# Reshaping an antibody interface with fatty acid-binding protein 5

The target was fatty acid-binding protein 5, whose residues are written without a prefix: MASLKDLEGKWRLMESHGFEEYMKELGVGLALRKMAAMAKPDCIITCDGNNITVKTESTVKTTVFSCNLGEKFDETTADGRKTETVCTFQDGALVQHQQWDGKESTITRKLKDGKMIVECVMNNATCTRVYEKVQ

The starting antibody Fv, numbered sequentially along its heavy (H:) and light (L:) chains, was: VH: QVQLVQSGAEVKKPGASVKVSCKASGYTSTNAYIHWVRQAPGQGLEWMGYIGVGASDIEYNQKFKDRVTMTRDTSTSTVYMELSSLRSEDTAVYYCARWILPEGGIDYWGQGTLVTVSS VL: DVVMTQSPLSLPVTLGQPASISCRSSQSLDGGLINNFLHWFQQRPGQSPRRLIYKASNRDSGVPDRFSGSGSGTDFTLKISRVEAEDVGVYYCSQDYSDAITFGGGTKVEIK

The two are predicted to dock like this:
Amino acid sequence: MASLKDLEGKWRLMESHGFEEYMKELGVGLALRKMAAMAKPDCIITCDGNNITVKTESTVKTTVFSCNLGEKFDETTADGRKTETVCTFQDGALVQHQQWDGKESTITRKLKDGKMIVECVMNNATCTRVYEKVQ
Amino acid sequence: QVQLVQSGAEVKKPGASVKVSCKASGYTSTNAYIHWVRQAPGQGLEWMGYIGVGASDIEYNQKFKDRVTMTRDTSTSTVYMELSSLRSEDTAVYYCARWILPEGGIDYWGQGTLVTVSS
Amino acid sequence: DVVMTQSPLSLPVTLGQPASISCRSSQSLDGGLINNFLHWFQQRPGQSPRRLIYKASNRDSGVPDRFSGSGSGTDFTLKISRVEAEDVGVYYCSQDYSDAITFGGGTKVEIK
């Protein structure tokens, strides 16, 4: 059974499916969707007890958030949404739940076969992004 | 030099359809999108939708969703906008316009095509 | 849809004098990457629109330096430092922050 600690490390995007459709459902405009779809980010996850930090780096943009599991926090997303966010660890997955303007989206990160599988969901749009460990 | 050359003016009756063409030249189209914008006489600009480089990269303004179709012929670098079930309020100049990365925003406009809908 | 409100609707100006046009959006046009998704277009009588300013403040190629744009968030301004006869026409602001592009209602600049 994977633990939160198993997600720790530097991860590099290798595959992306449905990302533009997910961003379109979020209301992300054409310019930002195309720029983000071309990016090949690294995701850096660090854990200190219940505190997690998720940093996403690309040649275009770096974003970061830190939070305690189960505690709500204010997040400004890469696309400029201001969300009320809570992260939990459930069934071997880090679950990031975002709420804004009566809408919601969930991002799930879990380990499978040595890879980090990131699933993004809003309404009927789903996205899967596959990361491989760098170090 | 970038050029967007549109088909000529059309006169239509209510209930008919019109298909306007827009031929692009003078640029590499790897990340180019063609938007359609119309302007009724004496009025402002109204966005109708876009068609991108990929075959499935299309979006329509919800106002026109049931009546507009945009298509692309990559062999001739031409895009088409077809508007069906025409009404008198569809009388307008229809522009095609280029949207290109990384700047975003529409940067070049065609010469416009006047479509007149009258009984 | 993001509503774009321009003022004034009509702007008579004396040749050689400055002109200023305001554009306000119903939502912030800042995408979190310091990008302003606000653009300005000029439409001379009988012509297609022409882009003047992109991303609030960047002058397009071939646009005279008497044109300048400023602003962020919801409030934007286009200025012409010294109006010339060729500047007559209608000016539009536009946003492409959202997937549905919207335009302001236009400002008609005339020489009085």

All structures and outcomes here were predicted by computer, not measured in an assay.

## Design 1

L:L33Y and L:S98Q left predicted binding level with the starting design, and neither was kept. In CDR-L1, L:L33 had no stable contact, whereas the longer tyrosine reached the target's loop residue K61. In CDR-L3, glutamine only grazed G29, as serine had. L:I34 also picked up M35, but the extra packing brought no net gain.

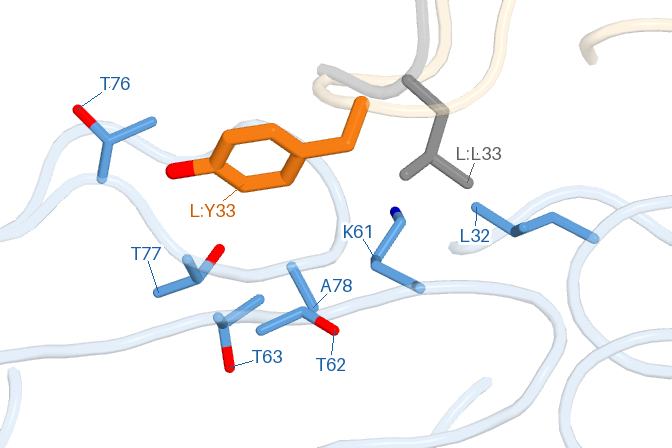
L:L33Y near L32, K61 and A78, with the old side chain gray, the new one orange and target residues blue. Each close-up shows one of several predicted models, with close polar atoms joined by dashes; a bond that most other predictions lack is treated as absent in the text.

## Design 2

Following H:W99F and L:L33K, the target was predicted to be bound about as well as by the starting design, which stayed in place. The antibody sat differently, yet phenylalanine in CDR-H3 covered the same helix residues as tryptophan, L30 and A31. This suggested that a smaller aromatic ring could serve that nonpolar patch. The lysine only brushed D79 and R81.

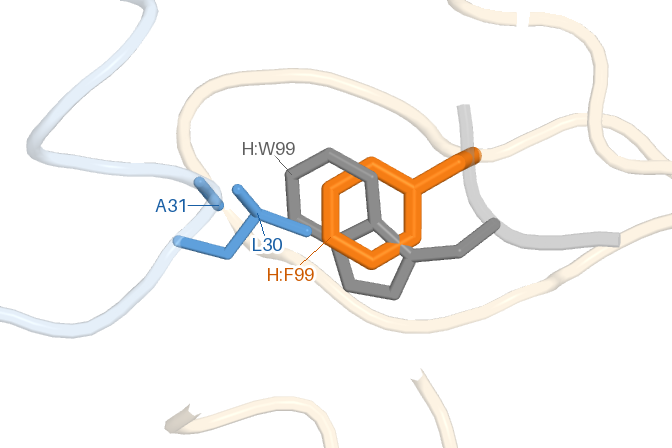
H:W99F beside L30 and A31.

## Design 3

For the L:Y97F variant, binding probably improved, making it the best design so far. This CDR-L3 tyrosine had lightly touched G29 and D79, and phenylalanine retained only the touch on G29. L:I34 gained packing on M35, but it had done so in design 1 without benefit. Removing a hydroxyl may have made the ring easier to bury, though the contacts did not explain the gain.

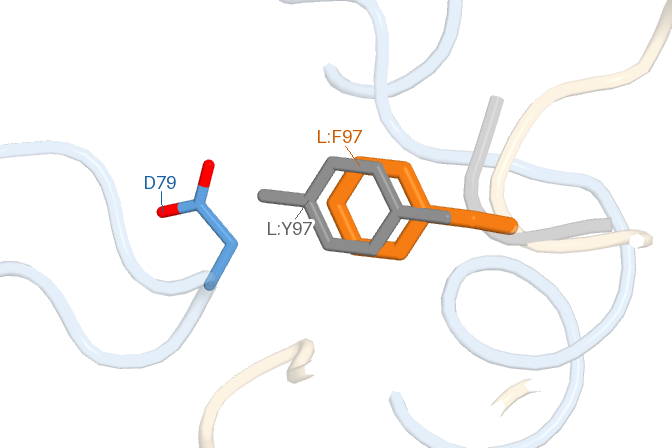
L:Y97F beside D79.

## Design 4

H:W99Y and L:F37L raised predicted binding above design 3, and both were carried forward. The tyrosine still lay against L30 and now hydrogen-bonded to the backbone of A31, pairing a nonpolar ring with a polar anchor. The smaller leucine in CDR-L1 held L32 but gave up A31.

Elsewhere, H:L101 reached A31, L:L33 reached M35, and the L:G31 backbone bonded to K61. These gains may have outweighed the loss of two salt bridges, H:E59 with K24 and L:D99 with R33. Neither swap could be credited alone.

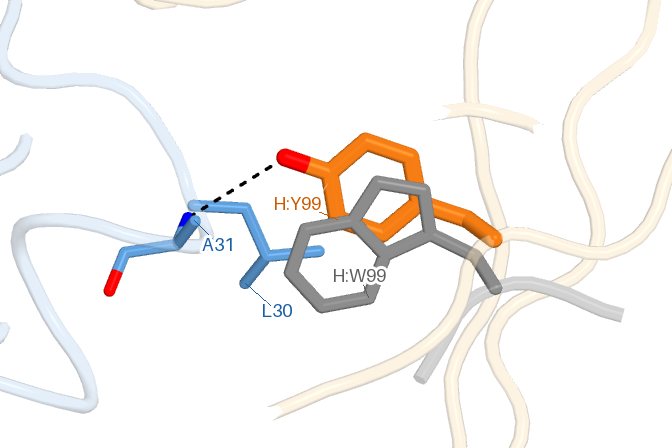
H:W99Y beside L30 and A31.

## Design 5

Following H:Y33M, H:Y99L, L:I34L and L:D99S, predicted binding was far worse than for design 4, and the set was discarded. Leucine at H:99 lost both the L30 packing and the A31 hydrogen bond, a plausible source of the damage.

Methionine in CDR-H1 kept L30 and added K34, while L:L34 preserved the isoleucine's contacts. L:S99 traded its predecessor's hold on G27 for a hydrogen bond to R33. H:D57 also came close to E20, placing two negative charges together.

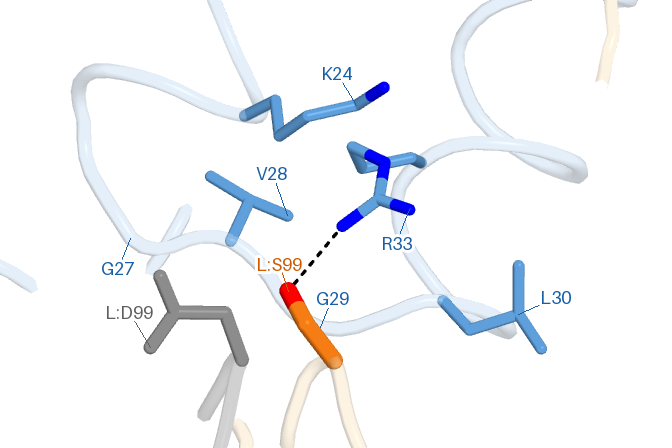
L:D99S near G27, G29 and R33.

## Design 6

For the variant with H:Y99V, H:L101I and L:F97L, binding probably deteriorated, so design 4 stood. The short valine made no lasting contact where tyrosine had engaged L30 and A31. L:L97 kept the backbone hydrogen bond to G29 but lost the ring's packing on L32. H:I101 added L30 to its contacts with A31 and K34, apparently too little to compensate. Both designs without an aromatic ring at H:99 had now fallen back, though each carried other swaps.

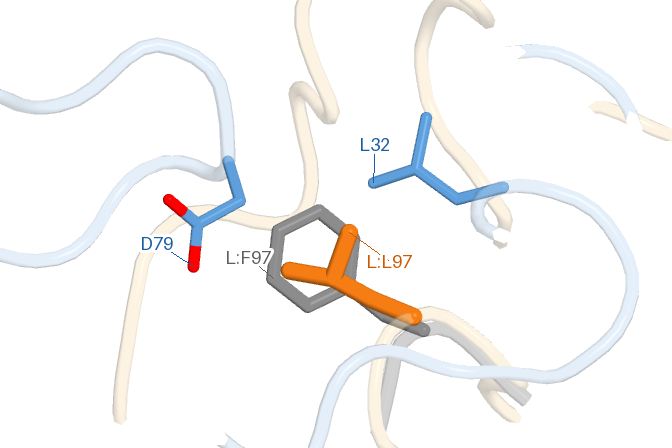
L:F97L near L32 and D79.

## Design 7

H:G104V left predicted binding flat against design 4 and was not kept. The CDR-H3 glycine had barely reached A31, whereas valine packed against M35. However, H:Y33 and H:Y99 both lost their packing on L30, and H:Y33 and H:Y50 turned to K34. The added bulk seemed to redistribute contacts without improving the fit.

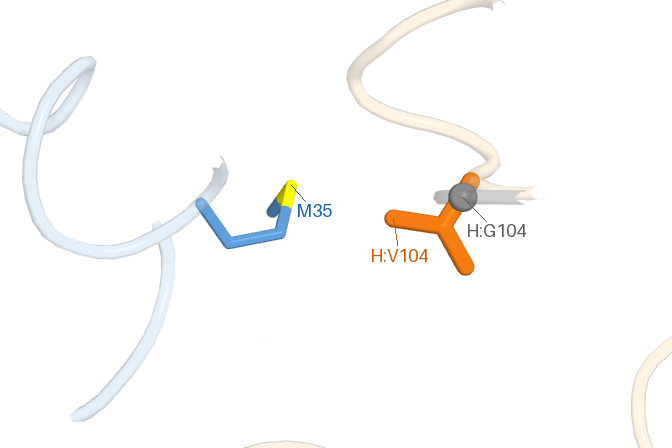
H:G104V beside M35, with the old binder laid onto the new pose.

## Design 8

Following H:Y33W, L:I34L and L:S98T, the target was predicted to be bound better than by design 4, and this became the best design so far. The broad tryptophan spanned L30 and K34, whose long aliphatic stem can lie against a ring. L:L34 still covered A31, L32 and M35, and L:T98 skimmed the G27 to G29 loop as serine had.

At K24, the H:I58 backbone gained a hydrogen bond and H:E59 regained its salt bridge, while H:D57 lost its bridge to K34. L:F97 also settled against D79. The benefit could not be assigned to a single swap.

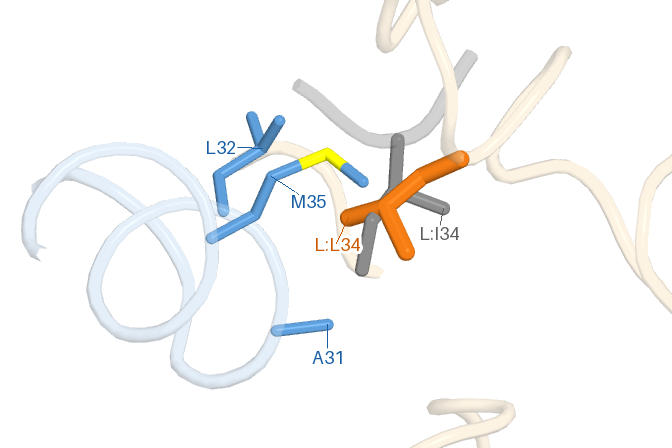
L:I34L beside A31, L32 and M35, with the old binder laid onto the new pose.

## Design 9

For the variant with H:Y50M and L:L34Y, binding probably weakened relative to design 8, and both swaps were dropped. In CDR-H2, H:Y50 had packed against L30 and hydrogen-bonded to R33. Methionine, lacking both ring and hydroxyl, lay on K34 instead. L:Y34 held L32 and M35 but lost A31.

The antibody shifted, with H:W33 leaving L30 for M38 and the K24 contacts loosening. Either the missing anchor or the bulkier light-chain residue could have displaced it.

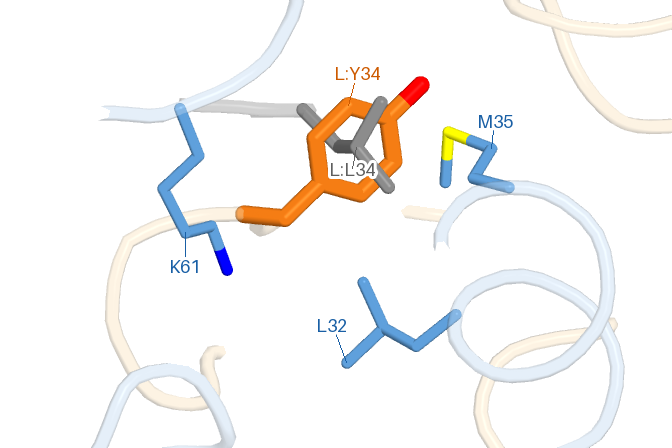
L:L34Y near L32, M35 and K61, with the old binder laid onto the new pose.

## Design 10

L:G31Y left predicted binding about equal to design 8 and was not adopted. This CDR-L1 glycine had only grazed L32 and V60. Tyrosine packed on both and on K61 and A78, bridging the helix and neighboring loops, while L:L33 gained a backbone hydrogen bond with V60. There was room for a ring here, but the contacts did not reveal why filling it brought no gain.

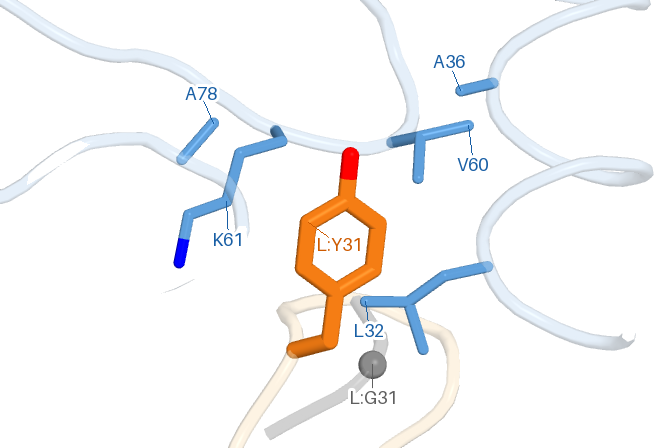
L:G31Y among L32, V60, K61 and A78.

## Design 11

Following H:D57F, L:L33Q, L:T98N and L:D99H, predicted binding fell far below design 8, and the swaps were rejected. No reliable pose emerged, so the new contacts were unknown. Previously, L:L33 had rested on M35, T59 and V60, and L:D99 had held G27 and formed a salt bridge with R33. The other two positions had made only light contact. Removing two acids facing a lysine- and arginine-rich surface may have hurt, but the cause remained open.

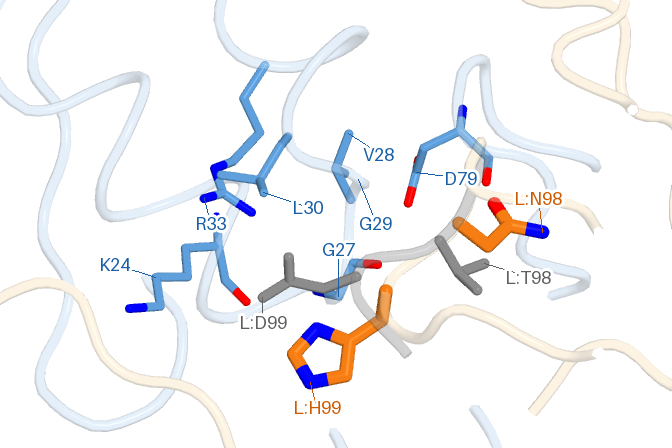
L:D99H and L:T98N near G27, G29 and R33, with the variant laid onto the earlier design's pose.

## Design 12

For the L:L33K variant, binding probably improved over design 8, making it the best design so far. Leucine had packed on M35, T59 and V60, while lysine kept only V60 and formed no salt bridge. The contacts therefore did not account for the gain, although a charged tip may suit a partly exposed position. The same swap had brought no net benefit in design 2, with a different partner swap and pose.

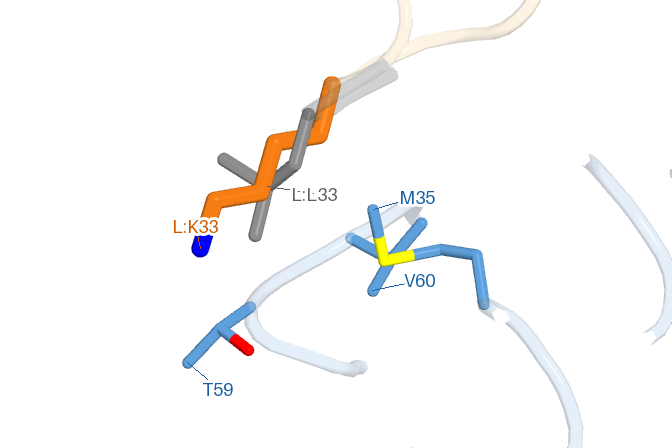
L:L33K near M35, T59 and V60.

## Design 13

H:S56Q, L:F97N and L:D99Y sent predicted binding far below design 12, and none was kept. Both CDR-L3 positions retained their backbone hydrogen bonds, to G29 and G27. However, L:N97 lost the ring's packing on D79 while remaining on L32, and L:Y99 could not form the salt bridge to R33. H:Q56 lost a faint touch on K24, and the H:I58 bond to that lysine disappeared. The CDR-L3 backbone bonds were evidently insufficient by themselves.

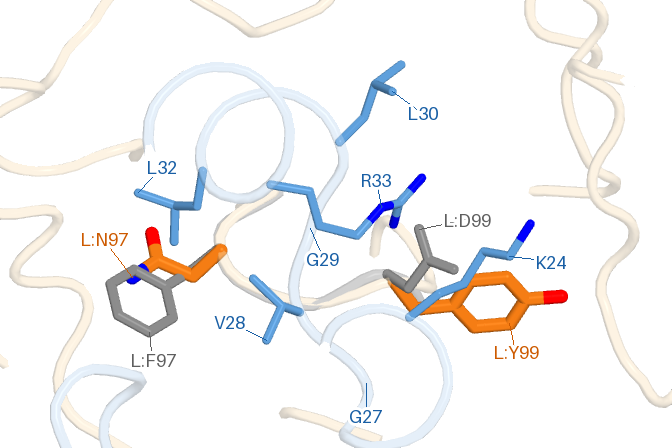
L:F97N and L:D99Y near G27, G29, L32 and R33.

## Design 14

Following L:G32S, L:L37E and L:T98N, the target was predicted to be bound far worse than by design 12, which remained the best design so far. Leucine at L:37 had packed against L32, whereas glutamate merely brushed G29 and A31. Placing a charge beside this hydrophobic patch was probably costly, though the swap was not isolated. The antibody took a different pose, with L:32 moving from near V60 onto D79, and L:98 from the G27 to G29 loop toward L30 and R33.

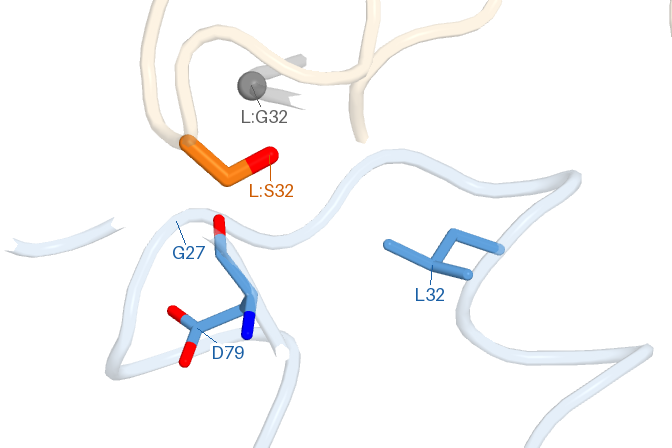
L:G32S near G27, L32 and D79, with the old binder laid onto the new pose.

## Design 15

For the variant with H:I58R, H:E59W, L:Q27D and L:D96Y, binding probably deteriorated sharply, so design 12 stood. H:W59 still packed on K24 but lost the salt bridge. H:R58 kept the backbone hydrogen bond while adding positive charge near that lysine, so the pair may have spoiled the local charge balance. L:D27 lost faint contacts with D79 and G80, and L:Y96 grazed only G29 where aspartate had also touched A31.

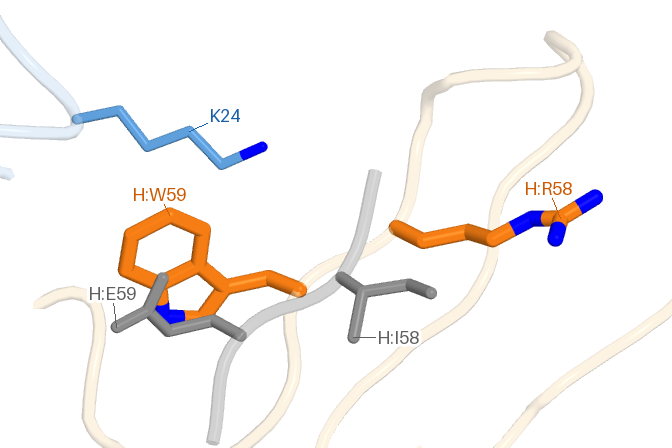
H:E59W and H:I58R beside K24.

## Design 16

H:W33Y, L:G31Y, L:L37F and L:D99S raised predicted binding above design 12, and all were kept. Two restored starting residues: H:Y33 held L30 but released K34, and L:F37 covered A31 as well as L32. L:Y31 replaced a slight touch on L32 with packing across L32, M35, V60, K61 and A78, while L:L34 withdrew from A31 and L32.

L:S99 kept the backbone bond and packing at G27 but lost the salt bridge to R33, which H:E59 took over by giving up its bridge to K24. L:G31Y had been neutral alone and L:D99S had appeared in a much poorer design, so the gain may have depended on the combination.

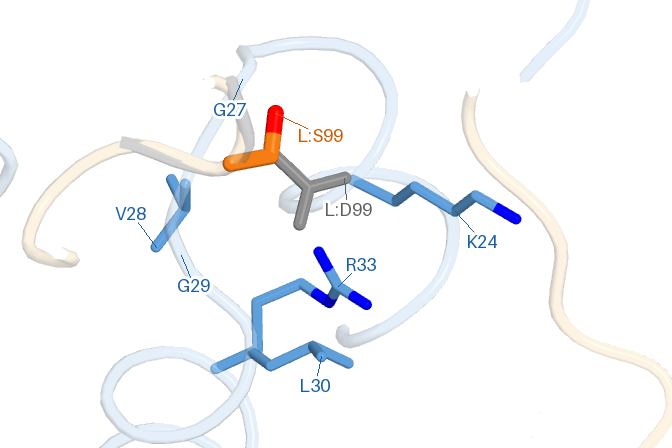
L:D99S near K24, G27 and R33.

## What the predictions favor

Design 16 was the best overall, with a confidently modelled interface and predicted binding far better than at the start. It carried H:W99Y, L:G31Y, L:L33K, L:I34L, L:Y97F, L:S98T and L:D99S.

Its sequence was: VH: QVQLVQSGAEVKKPGASVKVSCKASGYTSTNAYIHWVRQAPGQGLEWMGYIGVGASDIEYNQKFKDRVTMTRDTSTSTVYMELSSLRSEDTAVYYCARYILPEGGIDYWGQGTLVTVSS VL: DVVMTQSPLSLPVTLGQPASISCRSSQSLDYGKLNNFLHWFQQRPGQSPRRLIYKASNRDSGVPDRFSGSGSGTDFTLKISRVEAEDVGVYYCSQDFTSAITFGGGTKVEIK

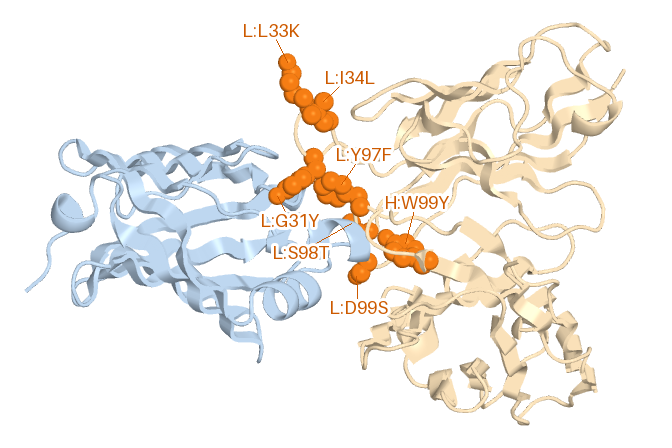
The final complex, with the target pale blue, the binder pale orange and side chains that differ from the start as orange spheres.

The predictions favored covering the target's helical patch of L30, A31, L32 and M35 with aromatic and nonpolar side chains. On the heavy chain, that meant tyrosine or tryptophan at H:33 and tyrosines at H:50 and H:99, with H:L101 against A31 and K34. On the light chain, it meant phenylalanine at L:97 and phenylalanine or leucine at L:37. Tyrosine at L:31 extended the cover to the nearby loops, although it gave no gain alone.

Around this core, the favored design had backbone hydrogen bonds from CDR-L3 to G27 and G29 and from H:58 to K24. An acid at H:59 paired with K24 or R33, lysine suited L:33, and L:99 accepted aspartate or serine.

The predictions argued against removing the rings at H:50, H:99 or L:97, putting a charge at L:37, placing a bulky ring at L:99, or making the region facing K24 more positive. These warnings came from combined swaps and remain inferences. Single swaps showed more directly that added contacts alone did not guarantee better predicted binding.